The target is a DUF2508 domain-containing protein from Bacillota.

Target sequence: MKSIWLNTIGSRVQDHTQAEKETLSILEQLDSARQEWINAQNYYDNVLDKDLIDHAAYLLKAAERKYIYLLKVAKEKGIRQHPF

Starting minibinder sequence: SSEIYKEKRKKAKKKLRKLAKKYGLSEDDAAKAFDEIFEEALNFLPEEGAIIRANFFVKQKILKLAQ

Predicted complex (target, then binder):
């Protein structure tokens, strides 16, 4: 969680609307979810231990679902540019 | 379209063919399954995500059949 102090200072300098804050937050969450999904895919593709294959598969599937969810949120809010 | 994603698809399919061959499964069936899942995934995912999804589904299928 970002510092309350940073948010307060940032609001006075950078931010003019609640909608602009939400758009930037959604885009940041999408980029983070994309990186998590790519990382999970790399882990899954490189796992050698049979006991870890299922763990890697669950992580990858969870990352996929999170990314798909955030795409739906972005669409609902009219955010048209996709991070990919 | 991007040449980067063409190469990523080609590389992913090559790895899946090798994995299928390792377990005595059809390489062509693995590649075909990848293409089918990839094309379907493009309906709701960008190309990079569709590659990840197709790779995951085919690899899971191969490993399950290998049991």
């Amino acid at each position: 969680m970002k510092s309350i102090w940073l948010n307060t200072i940032g609001s006075r300098v950078q931010d003019h609307t609640q909608a602009e804050k939400e758009t930037l937050s959604i885009l940041e969450q999408l980029d983070s979810a994309r990186q998590e999904w790519i990382n999970a895919q790399n882990y899954y593709d490189n796992v050698l231990d049979k006991d870890l294959i299922d763990h890697a598969a669950y992580l990858l599937k969870a990352a996929e679902r999170k990314y798909i969810y955030l795409l739906k949120v972005a669409k609902e809010k009219g955010i048209r540019q996709h991070p990919f | 379209s991007s040449e980067i994603y063409k190469e990523k698809r080609k590389k992913a399919k090559k790895k899946l063919r090798k994995l299928a061959k390792k377990y005595g499964l059809s390489e062509d069936d693995a590649a075909k399954a990848f293409d089918e899942i990839f094309e379907e995934a493009l309906n709701f995912l960008p190309e990079e995500g569709a590659i990840i999804r197709a790779n995951f589904f085919v690899k899971q299928k191969i490993l399950k059949l290998a049991q």

Every structure and binding outcome described here is a computational prediction, not a measurement.

## Trial 1

How does the starting binder respond to F44L in helix 2, with R53W and L63A in helix 3?

Computed binding goes down sharply, so the starting design remains the template, the best design so far on which each trial builds. In it, Phe44 and Leu63 rest against target Ile68 and Ile53 respectively, and Arg53 forms a salt bridge with target Glu64. The variant cannot be placed reliably, perhaps because it shrinks two hydrophobic side chains and removes a charge pair.

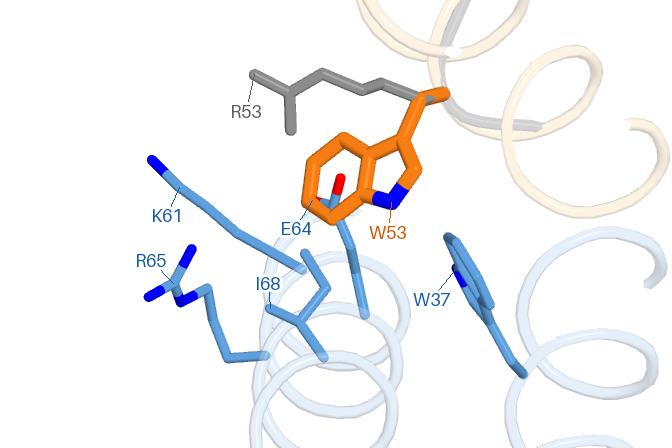
R53W overlaid on the template's pose near target Trp37, Glu64 and Arg65, with the old side chain gray, the new one orange and target residues blue. Only one of the repeated predictions is pictured each time, with dashes for its possible hydrogen bonds; the discussion ignores those that don't recur across predictions.

## Trial 2

What do I52V, F56L and K59Y, all in helix 3, do?

They are predicted to be very damaging and are dropped. Template Ile52 lies against target Trp37 and Gln41, Phe56 covers target Tyr44, Ala57 and Leu60, and Lys59 engages target Tyr44 and Asp45. No dependable complex emerges for the variant. Valine and leucine offer less nonpolar surface, and tyrosine cannot replace lysine's salt bridge to that aspartate.

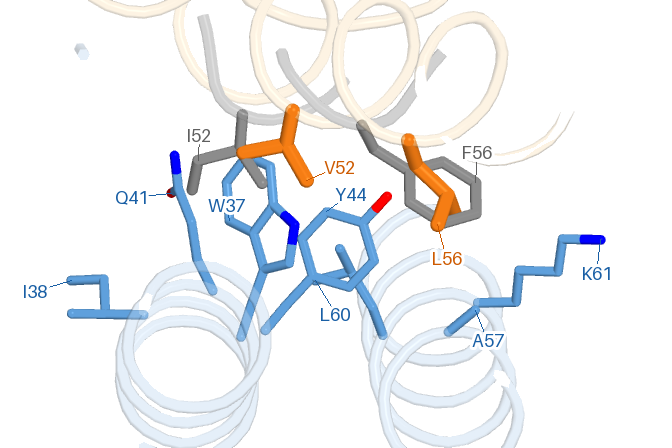
F56L and I52V, with target Trp37, Gln41, Tyr44 and Leu60.

## Trial 3

How does helix 3 fare with E48D, R53A and F56Y?

The calculation strongly disfavors the set, and the template stands. Binder Glu48 and Arg53 normally pair with target Arg34 and Glu64; aspartate has less reach and alanine has no charge. Tyrosine adds a hydroxyl to a ring facing target Ala57 and Leu60. Any of these could matter, but the variant's placement is too uncertain to tell.

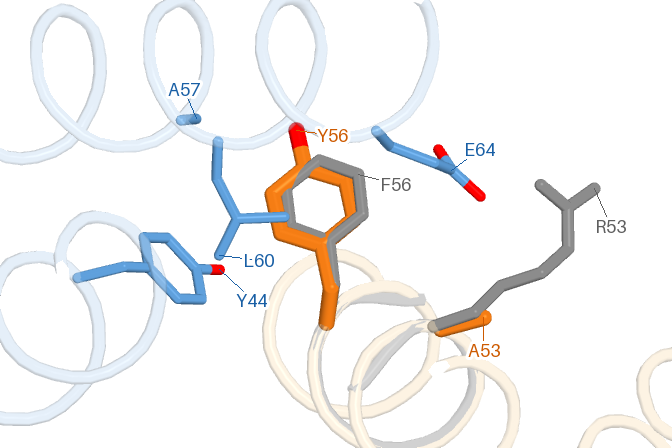
F56Y and R53A overlaid on the template's pose, beside target Tyr44, Ala57, Leu60 and Glu64.

## Trial 4

What follows from L45G in the loop before helix 3, plus G49V and N55K within that helix?

Computed binding drops steeply, and none is kept. Template Leu45 nestles among target Trp37, Tyr67 and Ile68, Gly49 grazes target Trp37 and Phe84, and Asn55 hydrogen-bonds to target Asp45. The variant has no trustworthy binding mode. Stripping the leucine from a hydrophobic patch is one plausible cause.

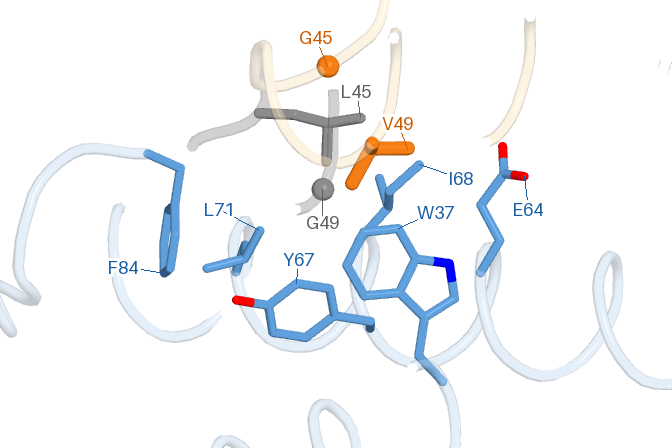
G49V and L45G, with target Trp37, Tyr67, Ile68 and Phe84.

## Trial 5

What is the effect of K8E and K11E near the N-terminus, with I52M and Q60E in helix 3?

The combination is predicted to be advantageous and becomes the template. Flexible Met52 keeps isoleucine's contact with target Trp37 and exchanges target Gln41 for Ile38. Binder Gln60 hydrogen-bonds to target Tyr44, whereas Glu60 forms a salt bridge with target Lys61. These gains may outweigh the lost hydrogen bonds, including that of binder Asn55 to target Asp45. Binder positions 8 and 11 make no lasting target contact before or after.

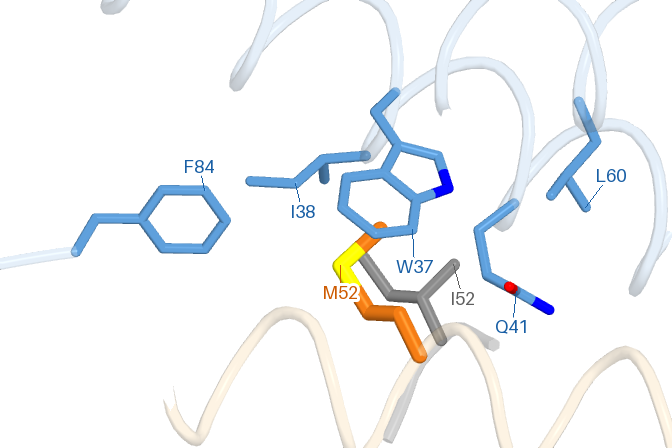
I52M, with target Trp37, Ile38 and Gln41.

## Trial 6

Do A31L, P46S, G49M and F56M raise or lower computed binding?

They lower it greatly and are discarded. Template Pro46 sits against target Tyr67 and Phe84, and Phe56 spans target Tyr44, Ala57, Leu60 and Lys61. Binder Gly49 makes only glancing contact, and Ala31 in helix 2 none that persists. Losing the rigid proline and the aromatic ring may explain why no reliable complex is found.

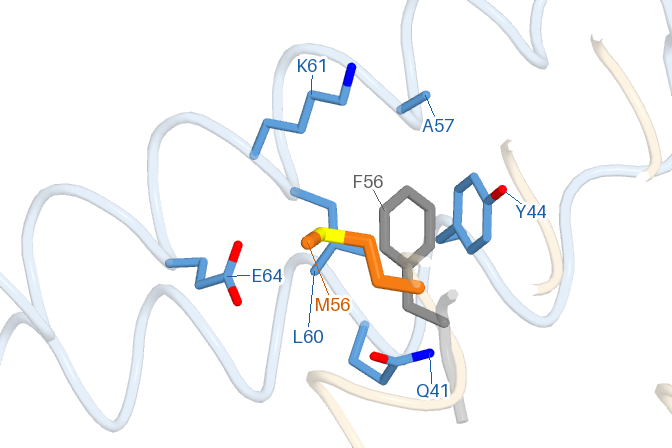
F56M, with target Tyr44, Ala57, Leu60 and Lys61.

## Trial 7

What happens with F44Y, M52Y and F56M?

This trio is heavily disfavored by the calculation, leaving the template unchanged. All three replace hydrophobic contacts: binder Phe44 with target Ile68, Met52 with target Trp37 and Ile38, and Phe56 with the patch around target Leu60. The tyrosines may be too bulky or polar here, though the variant's uncertain position leaves that open.

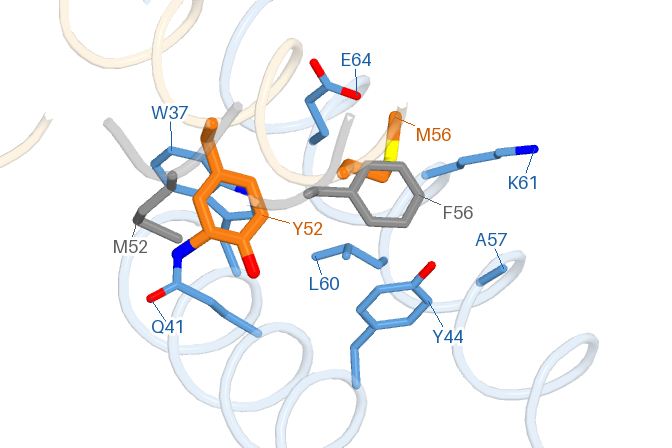
F56M and M52Y, with target Trp37, Gln41, Tyr44 and Leu60.

## Trial 8

How do Y23W, D28E and F57K, one in each helix, affect the design?

Computed binding goes up, and all three enter the template. Neither the old nor the new residues touch the target consistently, so contacts do not explain the gain. An effect on the binder's own fold or surface charge is possible.

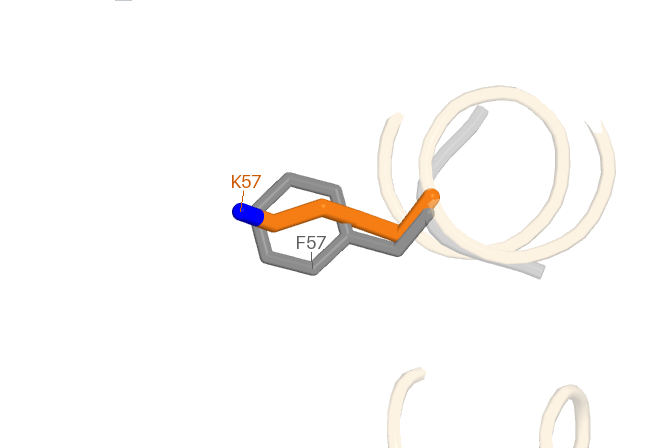
F57K, with no target residue near enough to be drawn.

## Trial 9

What does the calculation make of F44L, E47R and L63I?

It disfavors them, less severely than the earlier losses, and they are set aside. Binder Phe44 lies against target Ile68, but Leu44 only brushes target Leu71, suggesting that leucine fills the site less well. Arg47 loses the faint contact of binder Glu47 with target Phe84, while binder position 63 remains marginal to target Tyr44 and Ile53.

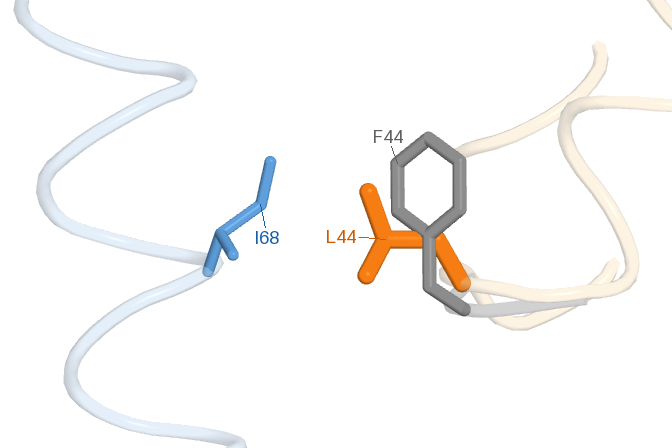
F44L beside target Ile68.

## Trial 10

What if E8K, M52I and E60Q restore three starting residues?

The reversal is predicted to be highly damaging and is not adopted. Binder Ile52 trades target Ile38 for Gln41 while keeping Trp37. Gln60 gives up the salt bridge to target Lys61 and only skims target Tyr44, and binder position 8 stays out of contact. This supports the reading of trial 5 without separating the mutations' contributions.

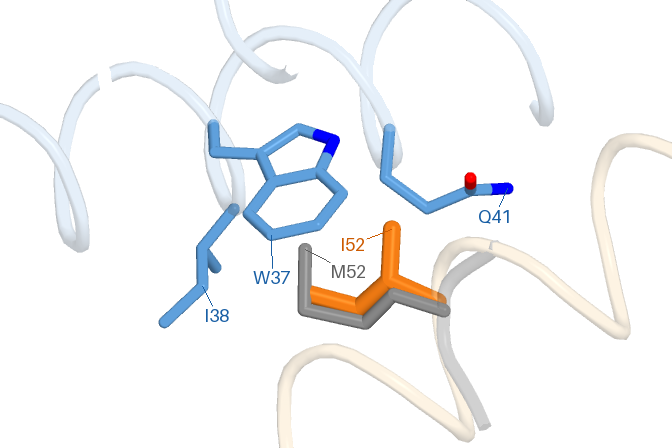
M52I, with target Trp37, Ile38 and Gln41.

## Trial 11

How do G49L, M52I and R53F in helix 3 turn out?

Computed binding falls a long way, so the template is retained. Binder Leu49 reaches target Arg34, Trp37 and Tyr67, where glycine hardly meets Trp37, and Ile52 adds target Gln41. Phe53 leans on target Trp37 and Glu64, whose salt bridge passes to binder Lys57, and binder Glu48 gains target Ile38. However, binder Phe44 and Leu45 both leave target Ile68. The added bulk may create contacts at the expense of more valuable ones.

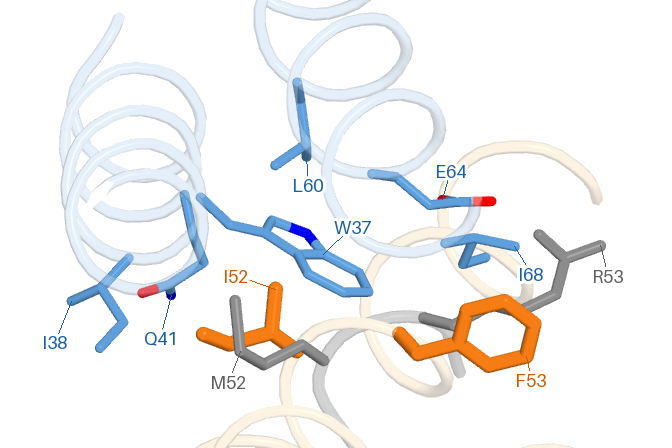
M52I and R53F, with target Trp37, Ile38, Glu64 and Ile68.

## Trial 12

What comes of combining P46S, M52Y, F56M and L63F?

The calculation strongly disfavors them, and they go no further. Three packing sites change together: binder Pro46 on target Tyr67 and Phe84, Met52 on target Trp37 and Ile38, and Phe56 around target Leu60. Binder Leu63 has only light contacts to lose. Poorer shape matching is plausible, but there is no reliable complex to inspect.

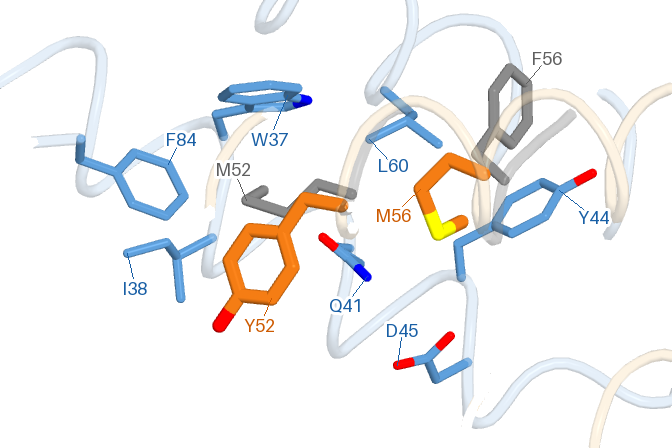
F56M and M52Y, with target Trp37, Ile38, Tyr44 and Leu60.

## Trial 13

Where do the loop mutations Y5F and P46A, together with E60Q, lead?

They lead to a large fall in computed binding and are rejected. Template Tyr5 only grazes target Phe84, so likelier causes are the loss of proline against target Tyr67 and Phe84 and of the charge facing target Lys61. The variant's own contacts cannot be assigned with confidence.

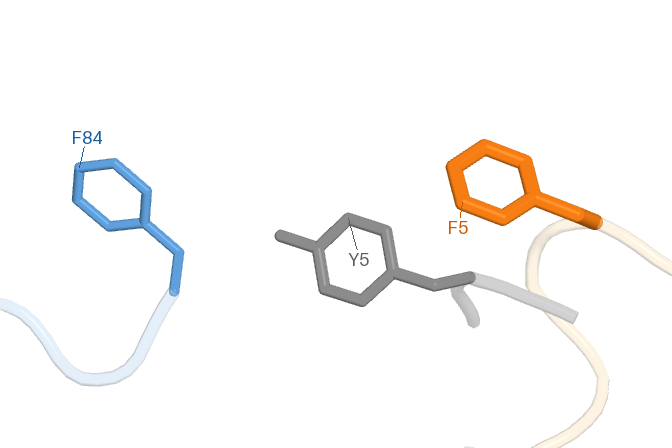
Y5F overlaid on the template's pose, beside target Phe84.

## Trial 14

How does helix 3 take E48Y, R53E, N55Q and L63Q?

The set is predicted to be severely damaging, and the template stays. Binder Glu48 and Arg53 supply salt bridges to target Arg34 and Glu64, while Asn55 and Leu63 make only slight contact. No convincing arrangement emerges, possibly because both bridges are removed and binder Glu53 would repel target Glu64.

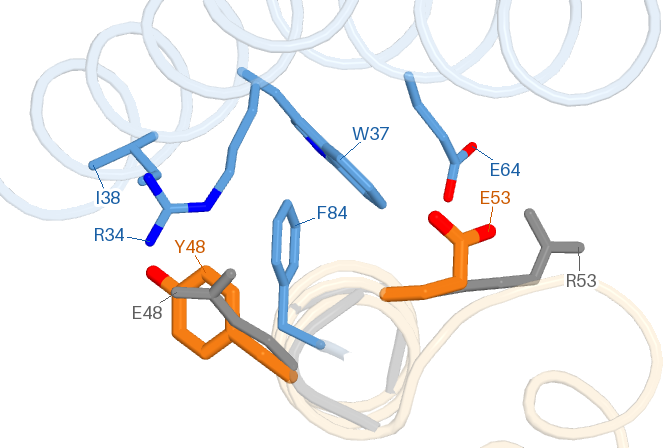
E48Y and R53E overlaid on the template's pose, with target Arg34, Trp37, Glu64 and Phe84.

## Trial 15

What results from P46S, R53I and K59R?

Computed binding goes far down, and nothing carries forward. Template Lys59 lies along target Tyr44 and pairs with target Asp45, and arginine preserves its charge. The other mutations remove the proline facing target Tyr67 and the charge facing target Glu64. They seem more disruptive, but without a dependable structure K59R cannot be cleared.

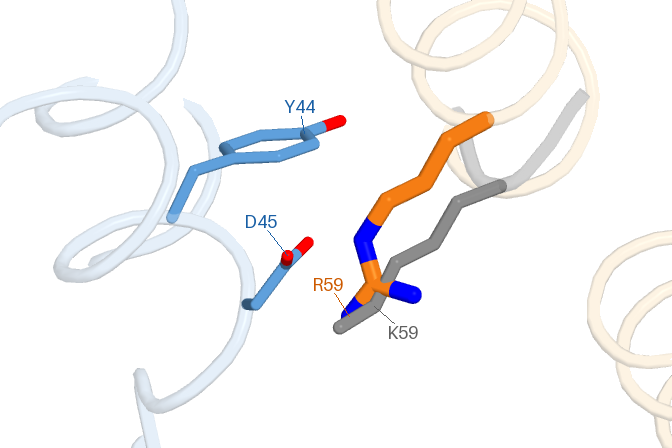
K59R, with target Tyr44 and Asp45.

## Trial 16

What do P46F, E47W, E48I and M52V do around the start of helix 3?

They are strongly disfavored by the calculation and are left behind. Large rings replace binder Pro46 and Glu47 near target Phe84, Ile48 cannot pair with target Arg34, and Val52 has less reach toward target Trp37 and Ile38. The variant finds no well-defined position, suggesting that extra hydrophobicity cannot substitute for fit.

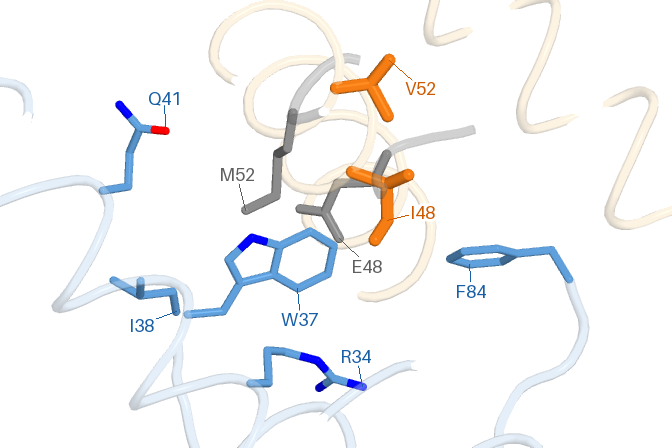
M52V and E48I, with target Arg34, Trp37, Ile38 and Phe84.

## Trial 17

What about E7M in the N-terminal loop, A12V in helix 1 and F38Y in helix 2?

These are favored by the calculation and join the template. None of these positions holds a steady target contact before or after, so the effect appears indirect. Binder Ile4 and Met52 gain packing against target Gln41, and Tyr5 against target Ile38, although binder Glu48 loses its salt bridge to target Arg34. The N-terminal loop may settle closer to the target.

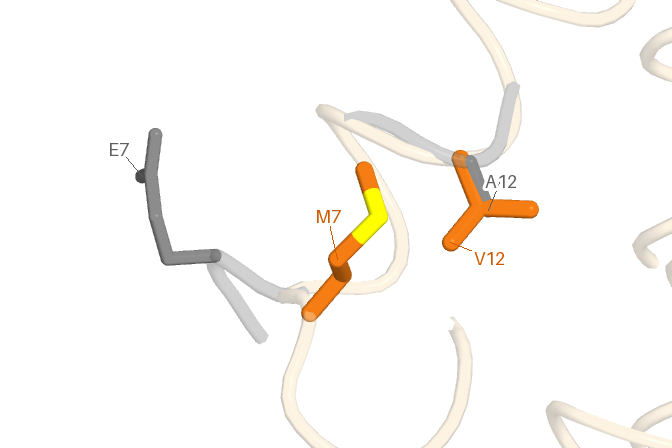
E7M and A12V on superimposed binders, with no target residue near enough to be drawn.

## Trial 18

How do the loop mutations S2V, Y5H and L45Y fare?

They are predicted to be very damaging, and the template is kept. Binder Tyr45 retains leucine's contacts with target Trp37, Tyr67 and Ile68 and adds a hydrogen bond to target Glu64, while binder Glu48 regains target Arg34. Yet Val2 loses serine's light touch on target Asn42, and His5 loses tyrosine's packing on target Ile38 and Phe84. Binder Ile4, Phe44 and Pro46 also release target Gln41, Ile68 and Phe84 respectively. The polar gains apparently cannot repay the lost packing.

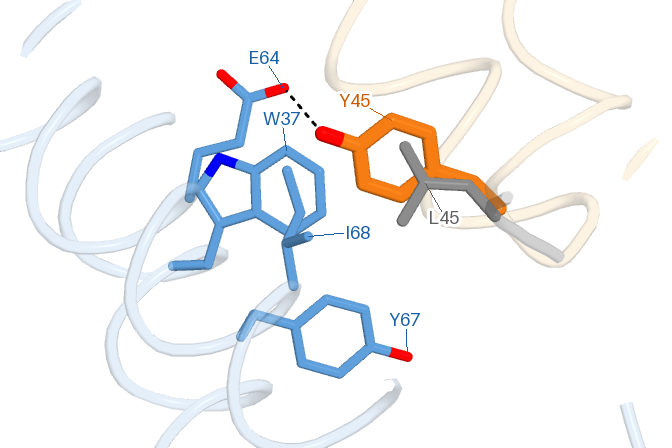
L45Y, with target Trp37, Glu64, Tyr67 and Ile68.

## The final design

The best design comes from trial 17 and combines the mutations of trials 5, 8 and 17. Its computed binding is far above that of the start, and its interface is predicted with confidence.

Final sequence: SSEIYKMERKEVKKKLRKLAKKWGLSEEDAAKAFDEIYEEALNFLPEEGAIMRANFKVKEKILKLAQ

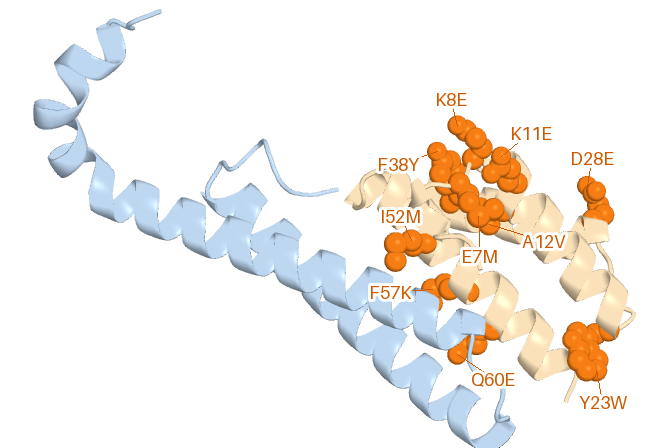
The final complex, with the target pale blue, the binder pale orange and side chains that differ from the start as orange spheres.

## What this target wants

The predictions favor a hydrophobic binder face running from the end of helix 2 along helix 3. It presents aromatic Phe44 to target Ile68, aliphatic Leu45 to target Trp37, Tyr67 and Ile68, and compact Pro46 to target Phe84. Flexible Met52 fits among target Trp37, Ile38, Gln41 and Phe84, and aromatic Phe56 covers target Tyr44, Ala57, Leu60 and Lys61. Binder Ile4, Tyr5 and Glu48 extend the packing, and binder Ser1 hydrogen-bonds to target Asn46.

Around this face, the predictions favor complementary charges: binder Arg53, Lys59 and Glu60 opposite target Glu64, Asp45 and Lys61 respectively. Because mutations always come in groups, each individual preference is an inference.

The calculation disfavors sets that shrink or reshape the main hydrophobic side chains, replace binder Pro46, enlarge binder Gly49 or remove those three charges. Every favored set includes mutations away from the interface, so such positions are worth exploring, while new contacts that displace the packing on target Ile68 and Phe84 are best avoided.